Client: Which surface of the target does the binder cover? I have a 94-residue minibinder against a DUF6883 domain-containing protein from Candidatus Nitrospira nitrosa.

Target: MKLPAETVISVEKLVRYLLVPQLRWDKSSFLRQAGYELNNAVHHLRDLREQILPLDVALLERNQFGQYYEIRGALTGPNGNILSVRTIWMTEHLSGITKFITLIPDSRRAL

Starting binder: DEEDEIKYAILYNVLYEALEKNFADDPEVMAELQKPGRLRMKANLEELKKGKDPVRMAAELGGRYFYYVLEKGEESPKEISKEEYEKLKKELQQ

The predicted pose of the binder on its target:
Amino acid sequence: MKLPAETVISVEKLVRYLLVPQLRWDKSSFLRQAGYELNNAVHHLRDLREQILPLDVALLERNQFGQYYEIRGALTGPNGNILSVRTIWMTEHLSGITKFITLIPDSRRAL
Amino acid sequence: DEEDEIKYAILYNVLYEALEKNFADDPEVMAELQKPGRLRMKANLEELKKGKDPVRMAAELGGRYFYYVLEKGEESPKEISKEEYEKLKKELQQ
């Protein structure tokens, strides 16, 4: 199963959360290893859309907000380095819109 | 913790969208929401894991504080006063 090509990936989500240093679950240092920074967030969006979104999903939980999905994969960044990632997506119950939620380092073996 | 991280991200998205909706006509709030790293959330993930308690969320955005509660089975949180938030915190922590 694959997510729709029209899945929403917000630049503001990437800029606000993933690319800003955090005290807990910081993604910015992980993403920087592949060359992702605040000033190239559009590149990050494109890489997620082109490299991760087309992959097969695994179903996660269904809850009051929607149906959640996981895509595990390899993300090649602008500096050529490859990150092993878990990406989380949701289809909202009311709108039917599918959107990107977050990205987590995948410490397990690659696909 | 990867489950905690995913739950945090889910609640963060819920809170962000609630702020967007509730303050769509407030240009100062909307401008702060669009700046990197300005929205900071505190949420008690244990309340979400239990599934029967309301989930409390506190938001700090540009030096302003907002308080939300997500009732079980509801898709959208509702804004509450700081007083209501502290009252719920006390009741749930016993």

Consultant: Mainly through its first helix, it covers strands bearing target Phe65, Tyr68 and Ile104, and a helix-and-loop region bearing Arg16, Tyr17, Trp25 and Lys27. All structures and effects here come from computed comparisons, not measurements. Each trial is judged against the best design so far, the reference.

Client: What does E5Y+Q34E do to binding?

Consultant: It weakens predicted binding, leaving no reliable pose. Binder Glu5 lies against target Trp25 and Ile104 and pairs with Lys27, a salt bridge tyrosine cannot make. That may matter more than Gln34, which only grazes target Arg16.

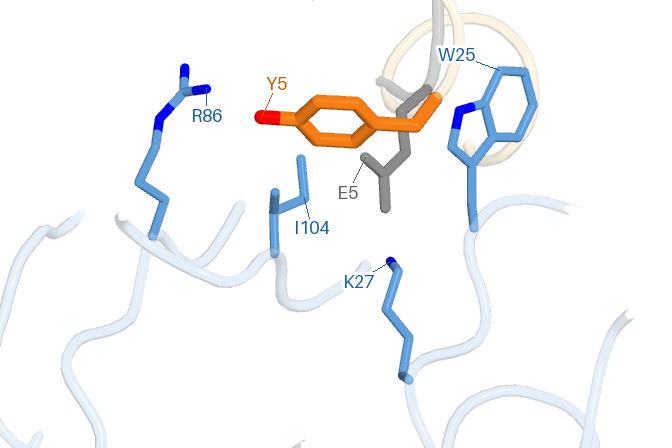
E5Y overlaid on the earlier pose, with the old side chain gray, the new orange, and target Trp25, Lys27, Arg86 and Ile104 blue. Each close-up shows one of several predicted models, with close polar atoms joined by dashes; the discussion ignores those that don't recur across predictions.

Client: Does E17R+L45R+E71M cost us anything?

Consultant: Yes, much predicted binding is lost, and placement becomes uncertain. Binder Glu17 pairs with target Lys99, which arginine would plausibly repel, despite the acidic Glu92 nearby. Binder Leu45 and Glu71 have only marginal contacts.

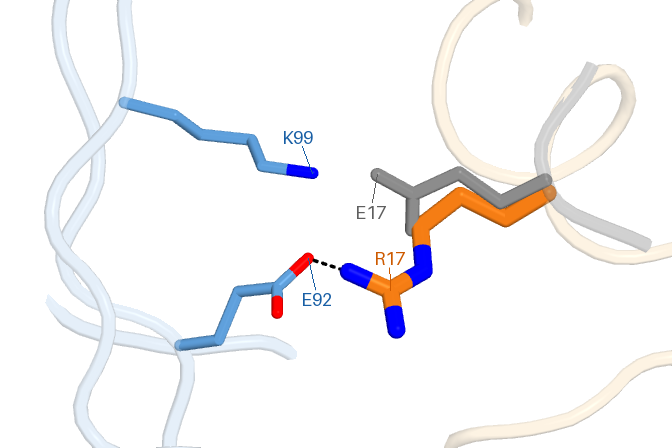
E17R with target Glu92 and Lys99.

Client: What's the binding outcome of D4E+E5L+G73L?

Consultant: A large predicted reduction, without a dependable pose. Leucine removes the charge that pairs with target Lys27. However, binder Asp4 rests on target Trp25 and Gly73 skims Gln64, so the blame could be shared.

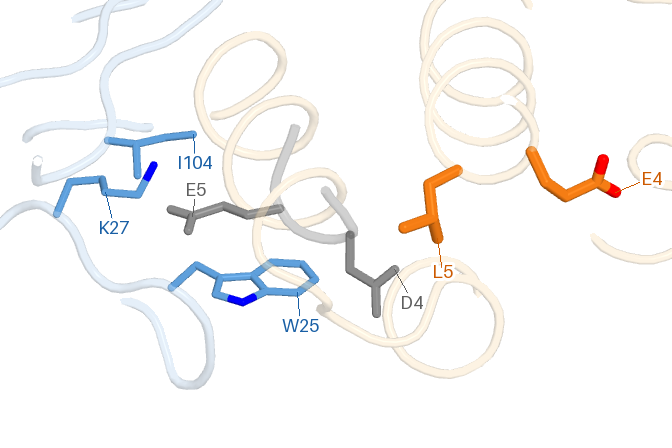
E5L+D4E overlaid on the earlier pose, with target Trp25, Lys27 and Ile104.

Client: What does D1V+E2S+V14L do?

Consultant: It weakens modelled binding and leaves the pose unresolved. Serine cannot reproduce binder Glu2's salt bridge to target Arg86, a possible cause. Leucine also enlarges the side chain against target Phe65, while binder Asp1 hardly reaches Trp25.

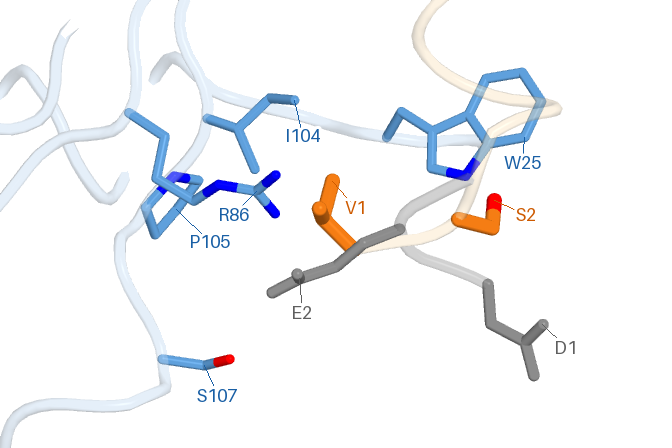
E2S+D1V with target Trp25, Arg86, Ile104, Pro105 and Ser107.

Client: Does A9D+L70F cost us anything?

Consultant: No, it gains predicted binding and becomes the reference. Where binder Ala9 simply touches target Thr102, aspartate hydrogen-bonds to Thr102 and Tyr17 and pairs with Lys27. That ring of donors and positive charge seems suited to a short acid. Binder Phe70 keeps leucine's contact with target Phe65 and adds Gln64. Either change could contribute.

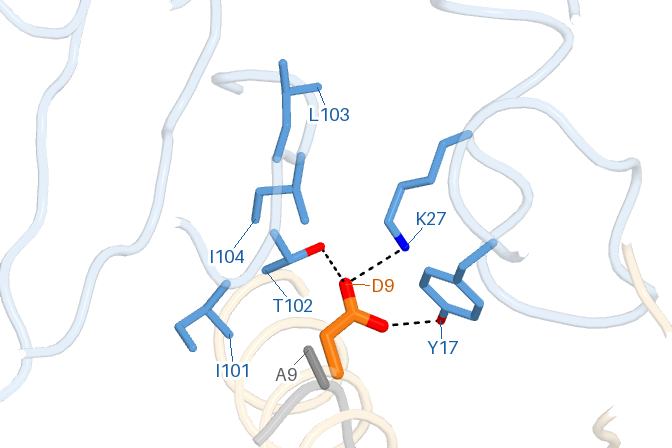
A9D with target Tyr17, Lys27, Ile101, Thr102, Leu103 and Ile104.

Client: What's the outcome of D4N+L33G+L45I?

Consultant: A predicted reduction. Binder Asn4 and Ile45 still touch target Trp25, with Ile45 adding Arg24, and Gly33 keeps the backbone hydrogen bond to target Arg16. But binder Gln34 and Gly37 lose their contacts with Arg16, so glycine may loosen that segment.

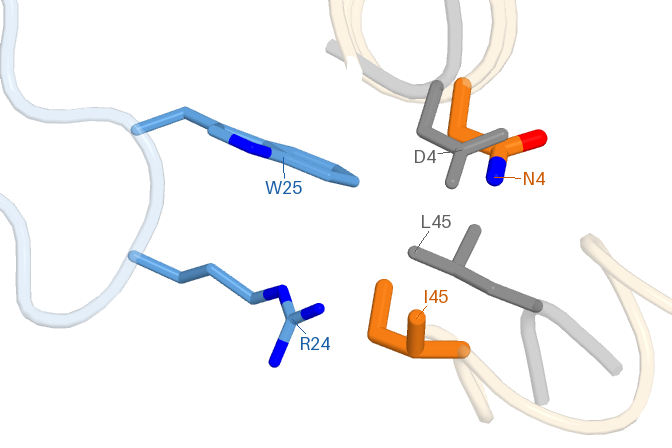
L45I+D4N with target Arg24 and Trp25.

Client: What does I10V+E75G+S76E do?

Consultant: Nothing notable; predicted binding holds steady. Binder Val10 keeps isoleucine's contact with target Tyr68 and also meets Phe65, so a smaller hydrophobic group appears adequate. Binder positions 75 and 76 have little contact to lose.

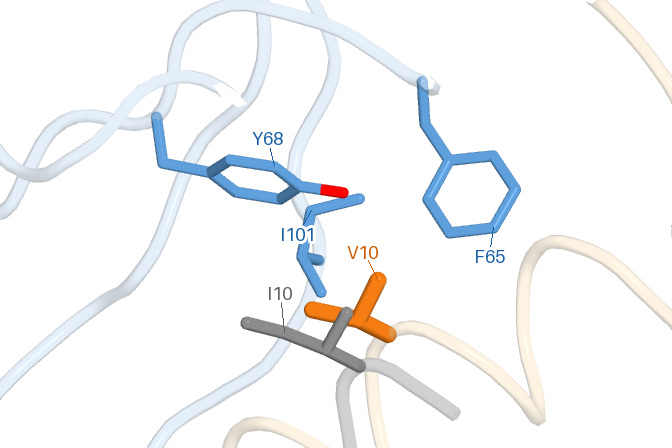
I10V with target Phe65, Tyr68 and Ile101.

Client: Does E5V+N13E+G73T cost us anything?

Consultant: Yes, predicted binding is lost. Binder Val5 retains target Trp25 and Ile104 but forfeits the Lys27 salt bridge. Binder Glu13 trades asparagine's Lys13 hydrogen bond and Ile101 packing for salt bridges to target Lys13 and Lys99, and Thr73 makes no lasting contact. Losing Glu5's charge is a recurring suspect, though not isolated.

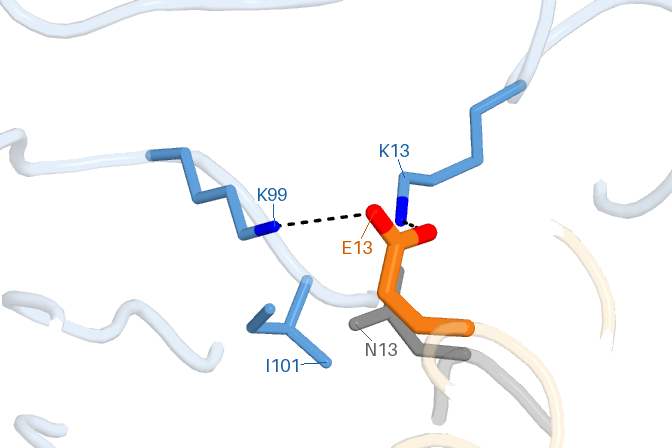
N13E with target Lys13, Lys99 and Ile101.

Client: What's the outcome of A24G+K50N?

Consultant: No meaningful predicted shift. Neither binder position engages the target consistently, before or after.

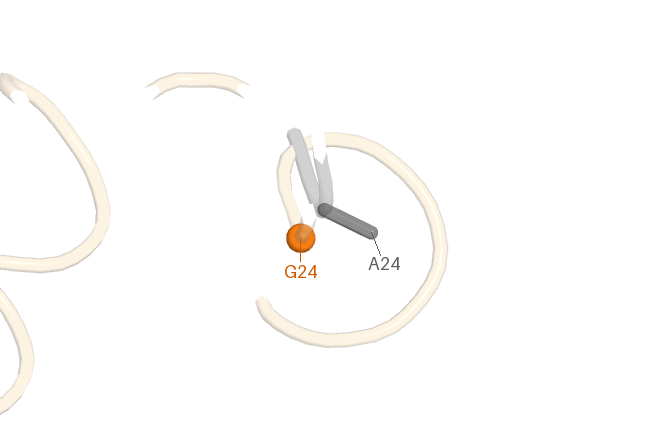
A24G, with no target residue close enough to draw.

Client: What does G37W+G73L do?

Consultant: It greatly weakens predicted binding, and no trustworthy pose emerges. Binder Gly37 forms a backbone-to-backbone hydrogen bond with target Arg16, a close approach that tryptophan could obstruct. Yet every replacement of binder Gly73 so far also accompanies a loss, so either glycine may matter.

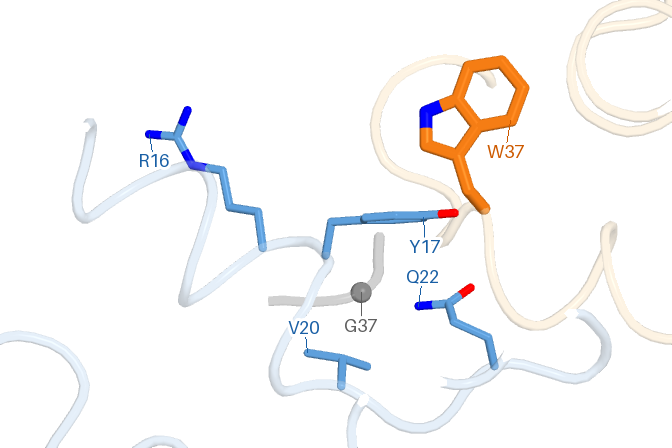
G37W overlaid on the earlier pose, with target Arg16, Tyr17, Val20 and Gln22.

Client: Does N13D+V14I+Y16I cost us anything?

Consultant: No cost; modelled binding holds. Binder Asp13 pairs with target Lys13 and Lys99 while keeping Ile101, and Ile14 stays on Phe65. Binder Ile16 gives up tyrosine's hydrogen bond and packing with target Arg16, which binder Glu20 now pairs with. Gains and losses may cancel.

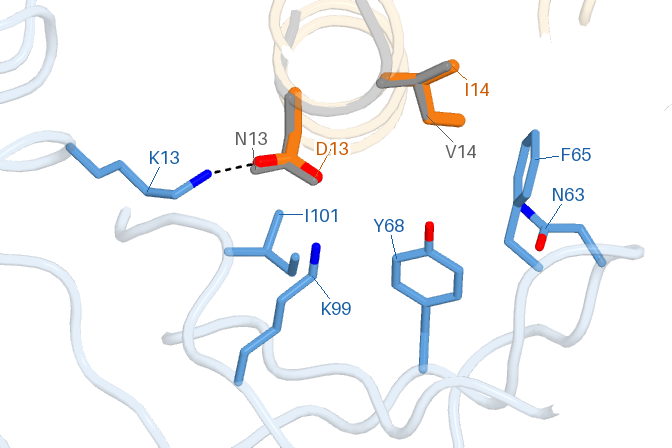
N13D+V14I with target Lys13, Asn63, Phe65, Tyr68, Lys99 and Ile101.

Client: What's the outcome of E20L+E75Q?

Consultant: No meaningful shift is predicted. Binder position 20 loses a glancing contact with target Arg16, and position 75 still only brushes Phe65 and Leu94. Both acids look dispensable.

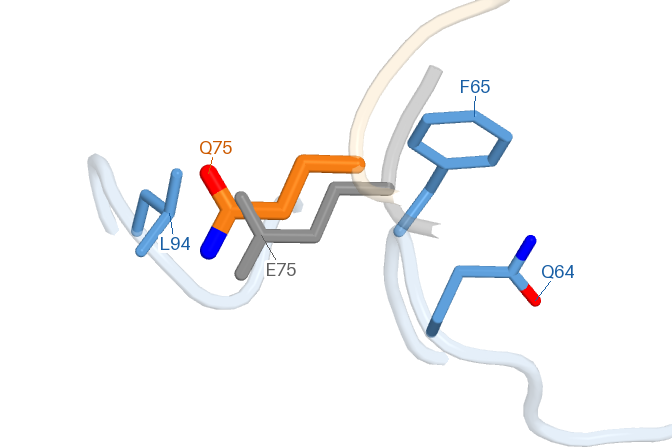
E75Q with target Gln64, Phe65 and Leu94.

Client: What does V14H+E17D do?

Consultant: Nothing notable in the prediction. Binder His14 keeps valine's contact with target Phe65 and adds a hydrogen bond to Tyr68. Binder Asp17 keeps the target Lys99 salt bridge, adds Lys13 and avoids Glu92. The contacts look richer and don't explain the flat result.

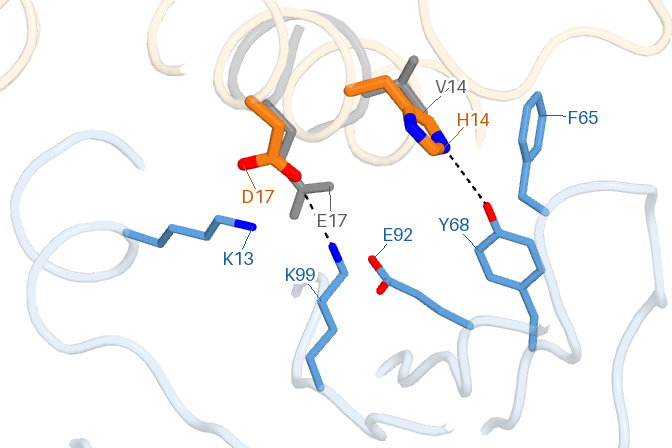
E17D+V14H with target Lys13, Phe65, Tyr68, Glu92 and Lys99.

Client: Does Y8E+K42F+P77V cost us anything?

Consultant: No, it gains predicted binding and becomes the reference. Binder Glu8 stays against target Trp25, like the tyrosine, and adds a salt bridge to Arg24. Phe42 and Val77 make no persistent target contact but might adjust the fold. Binder Lys7 now pairs with target Glu61 and Leu48 meets Asn63 and Phe65, while Leu45 leaves Trp25, so the credit cannot go to Glu8 alone.

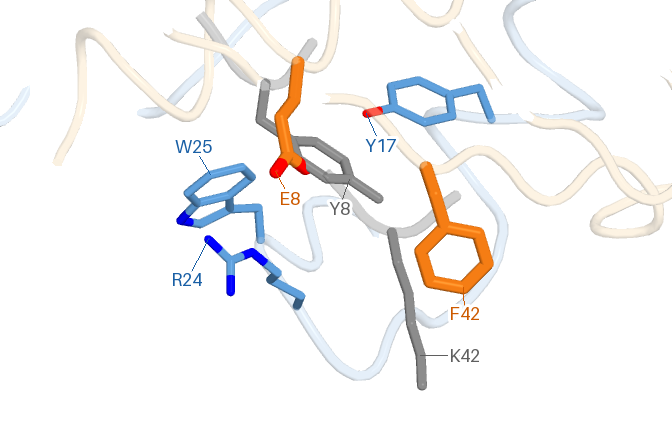
Y8E+K42F with target Tyr17, Arg24 and Trp25.

Client: What's the outcome of N13D+K50N?

Consultant: No meaningful computed shift. Binder Asp13 replaces a hydrogen bond to target Lys13 with salt bridges to Lys13 and Lys99, still touching Ile101, while position 50 stays out of contact. The cost of stripping water from the charges may offset their attraction.

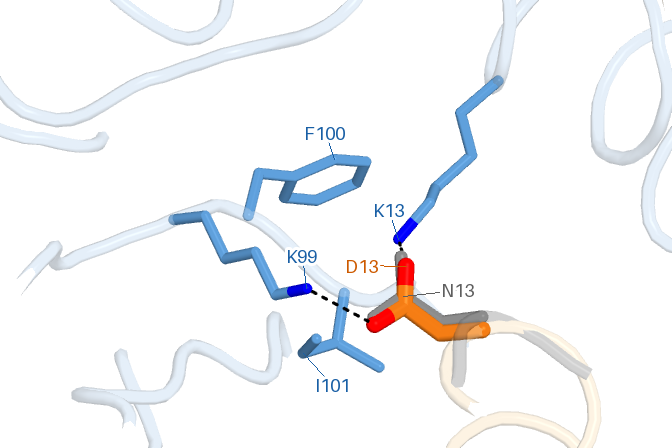
N13D with target Lys13, Lys99, Phe100 and Ile101.

Client: What does D1L+E8D+V14T do?

Consultant: It weakens predicted binding. Binder Asp8 touches and hydrogen-bonds to target Trp25 but loses the Arg24 salt bridge, probably because it is shorter. Binder Leu1 remains peripheral and Thr14 stays on target Phe65, though Asn13 slips off Ile101, which could also contribute.

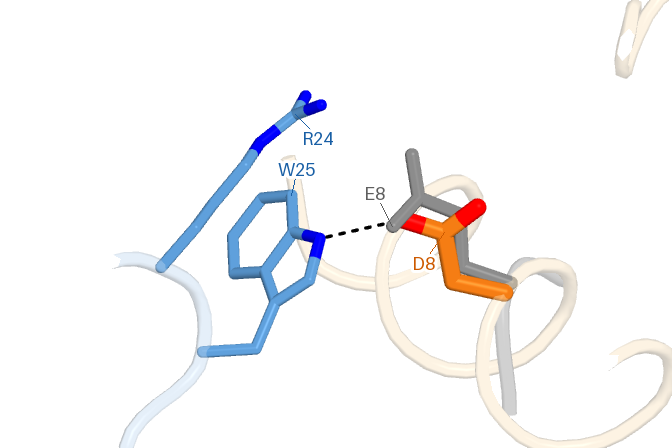
E8D with target Arg24 and Trp25.

Client: Does Y12E+N13D+E75S cost us anything?

Consultant: Yes, a great deal of predicted binding. Binder Glu12 still touches target Tyr17, but without an aromatic ring. Binder Leu33 loses its hydrogen bond to target Arg16, and Leu48 leaves Asn63 and Phe65. Asp13 makes its usual lysine pairings, tolerated earlier, and position 75 is marginal, so Y12E is the likeliest cause.

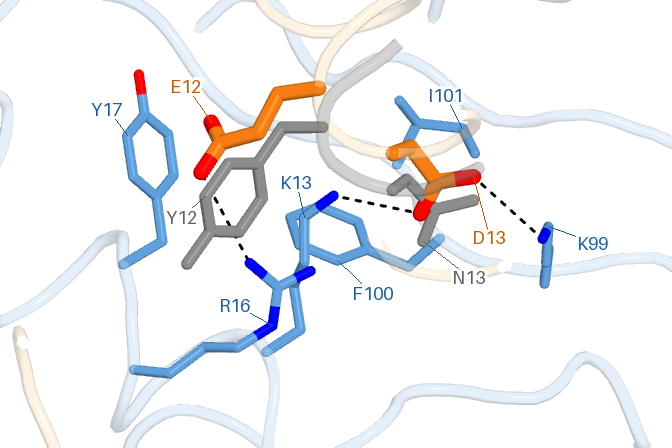
N13D+Y12E with target Lys13, Arg16, Tyr17, Lys99, Phe100 and Ile101.

Client: Which design comes out best?

Consultant: The one carrying Y8E+A9D+K42F+L70F+P77V. Its modelled interface is confident, and its predicted binding is far better than the start's.

Final binder: DEEDEIKEDILYNVLYEALEKNFADDPEVMAELQKPGRLRMFANLEELKKGKDPVRMAAELGGRYFYYVFEKGEESVKEISKEEYEKLKKELQQ

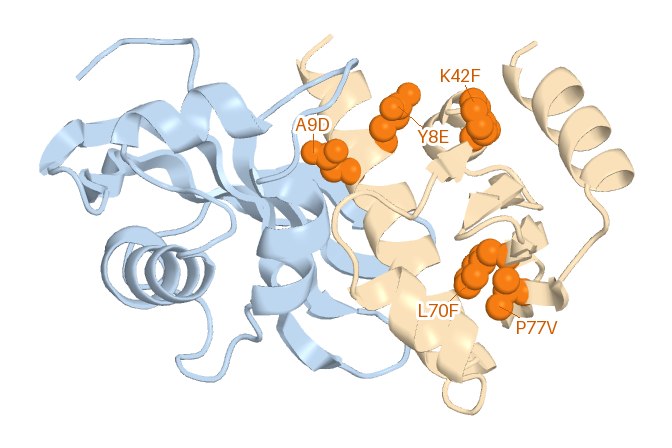
The final complex, with the target pale blue, the binder pale orange and side chains that differ from the start as orange spheres.

Client: So what does this target want from a binder?

Consultant: The predictions favor a first helix whose acids meet the target's positive charges: binder Glu2 at Arg86, Glu5 and Asp9 at Lys27, the longer glutamate at position 8 for Arg24, and either acid at 17 for Lys99. They also favor nonpolar cover: binder Tyr12 on target Tyr17, Ile6 on Ile88 and Ile104, isoleucine or valine at 10 on Tyr68, and Leu48 and Phe70 on Phe65. Binder position 13 accepts asparagine or aspartate, and 14 accepts valine, isoleucine or histidine.

Since the changes come in groups, the cautions are inferences. Avoid uncharged replacements at binder positions 2 and 5, a positive charge at 17, an acid at 12, glycine at 33, and bulk at Gly37 or Gly73.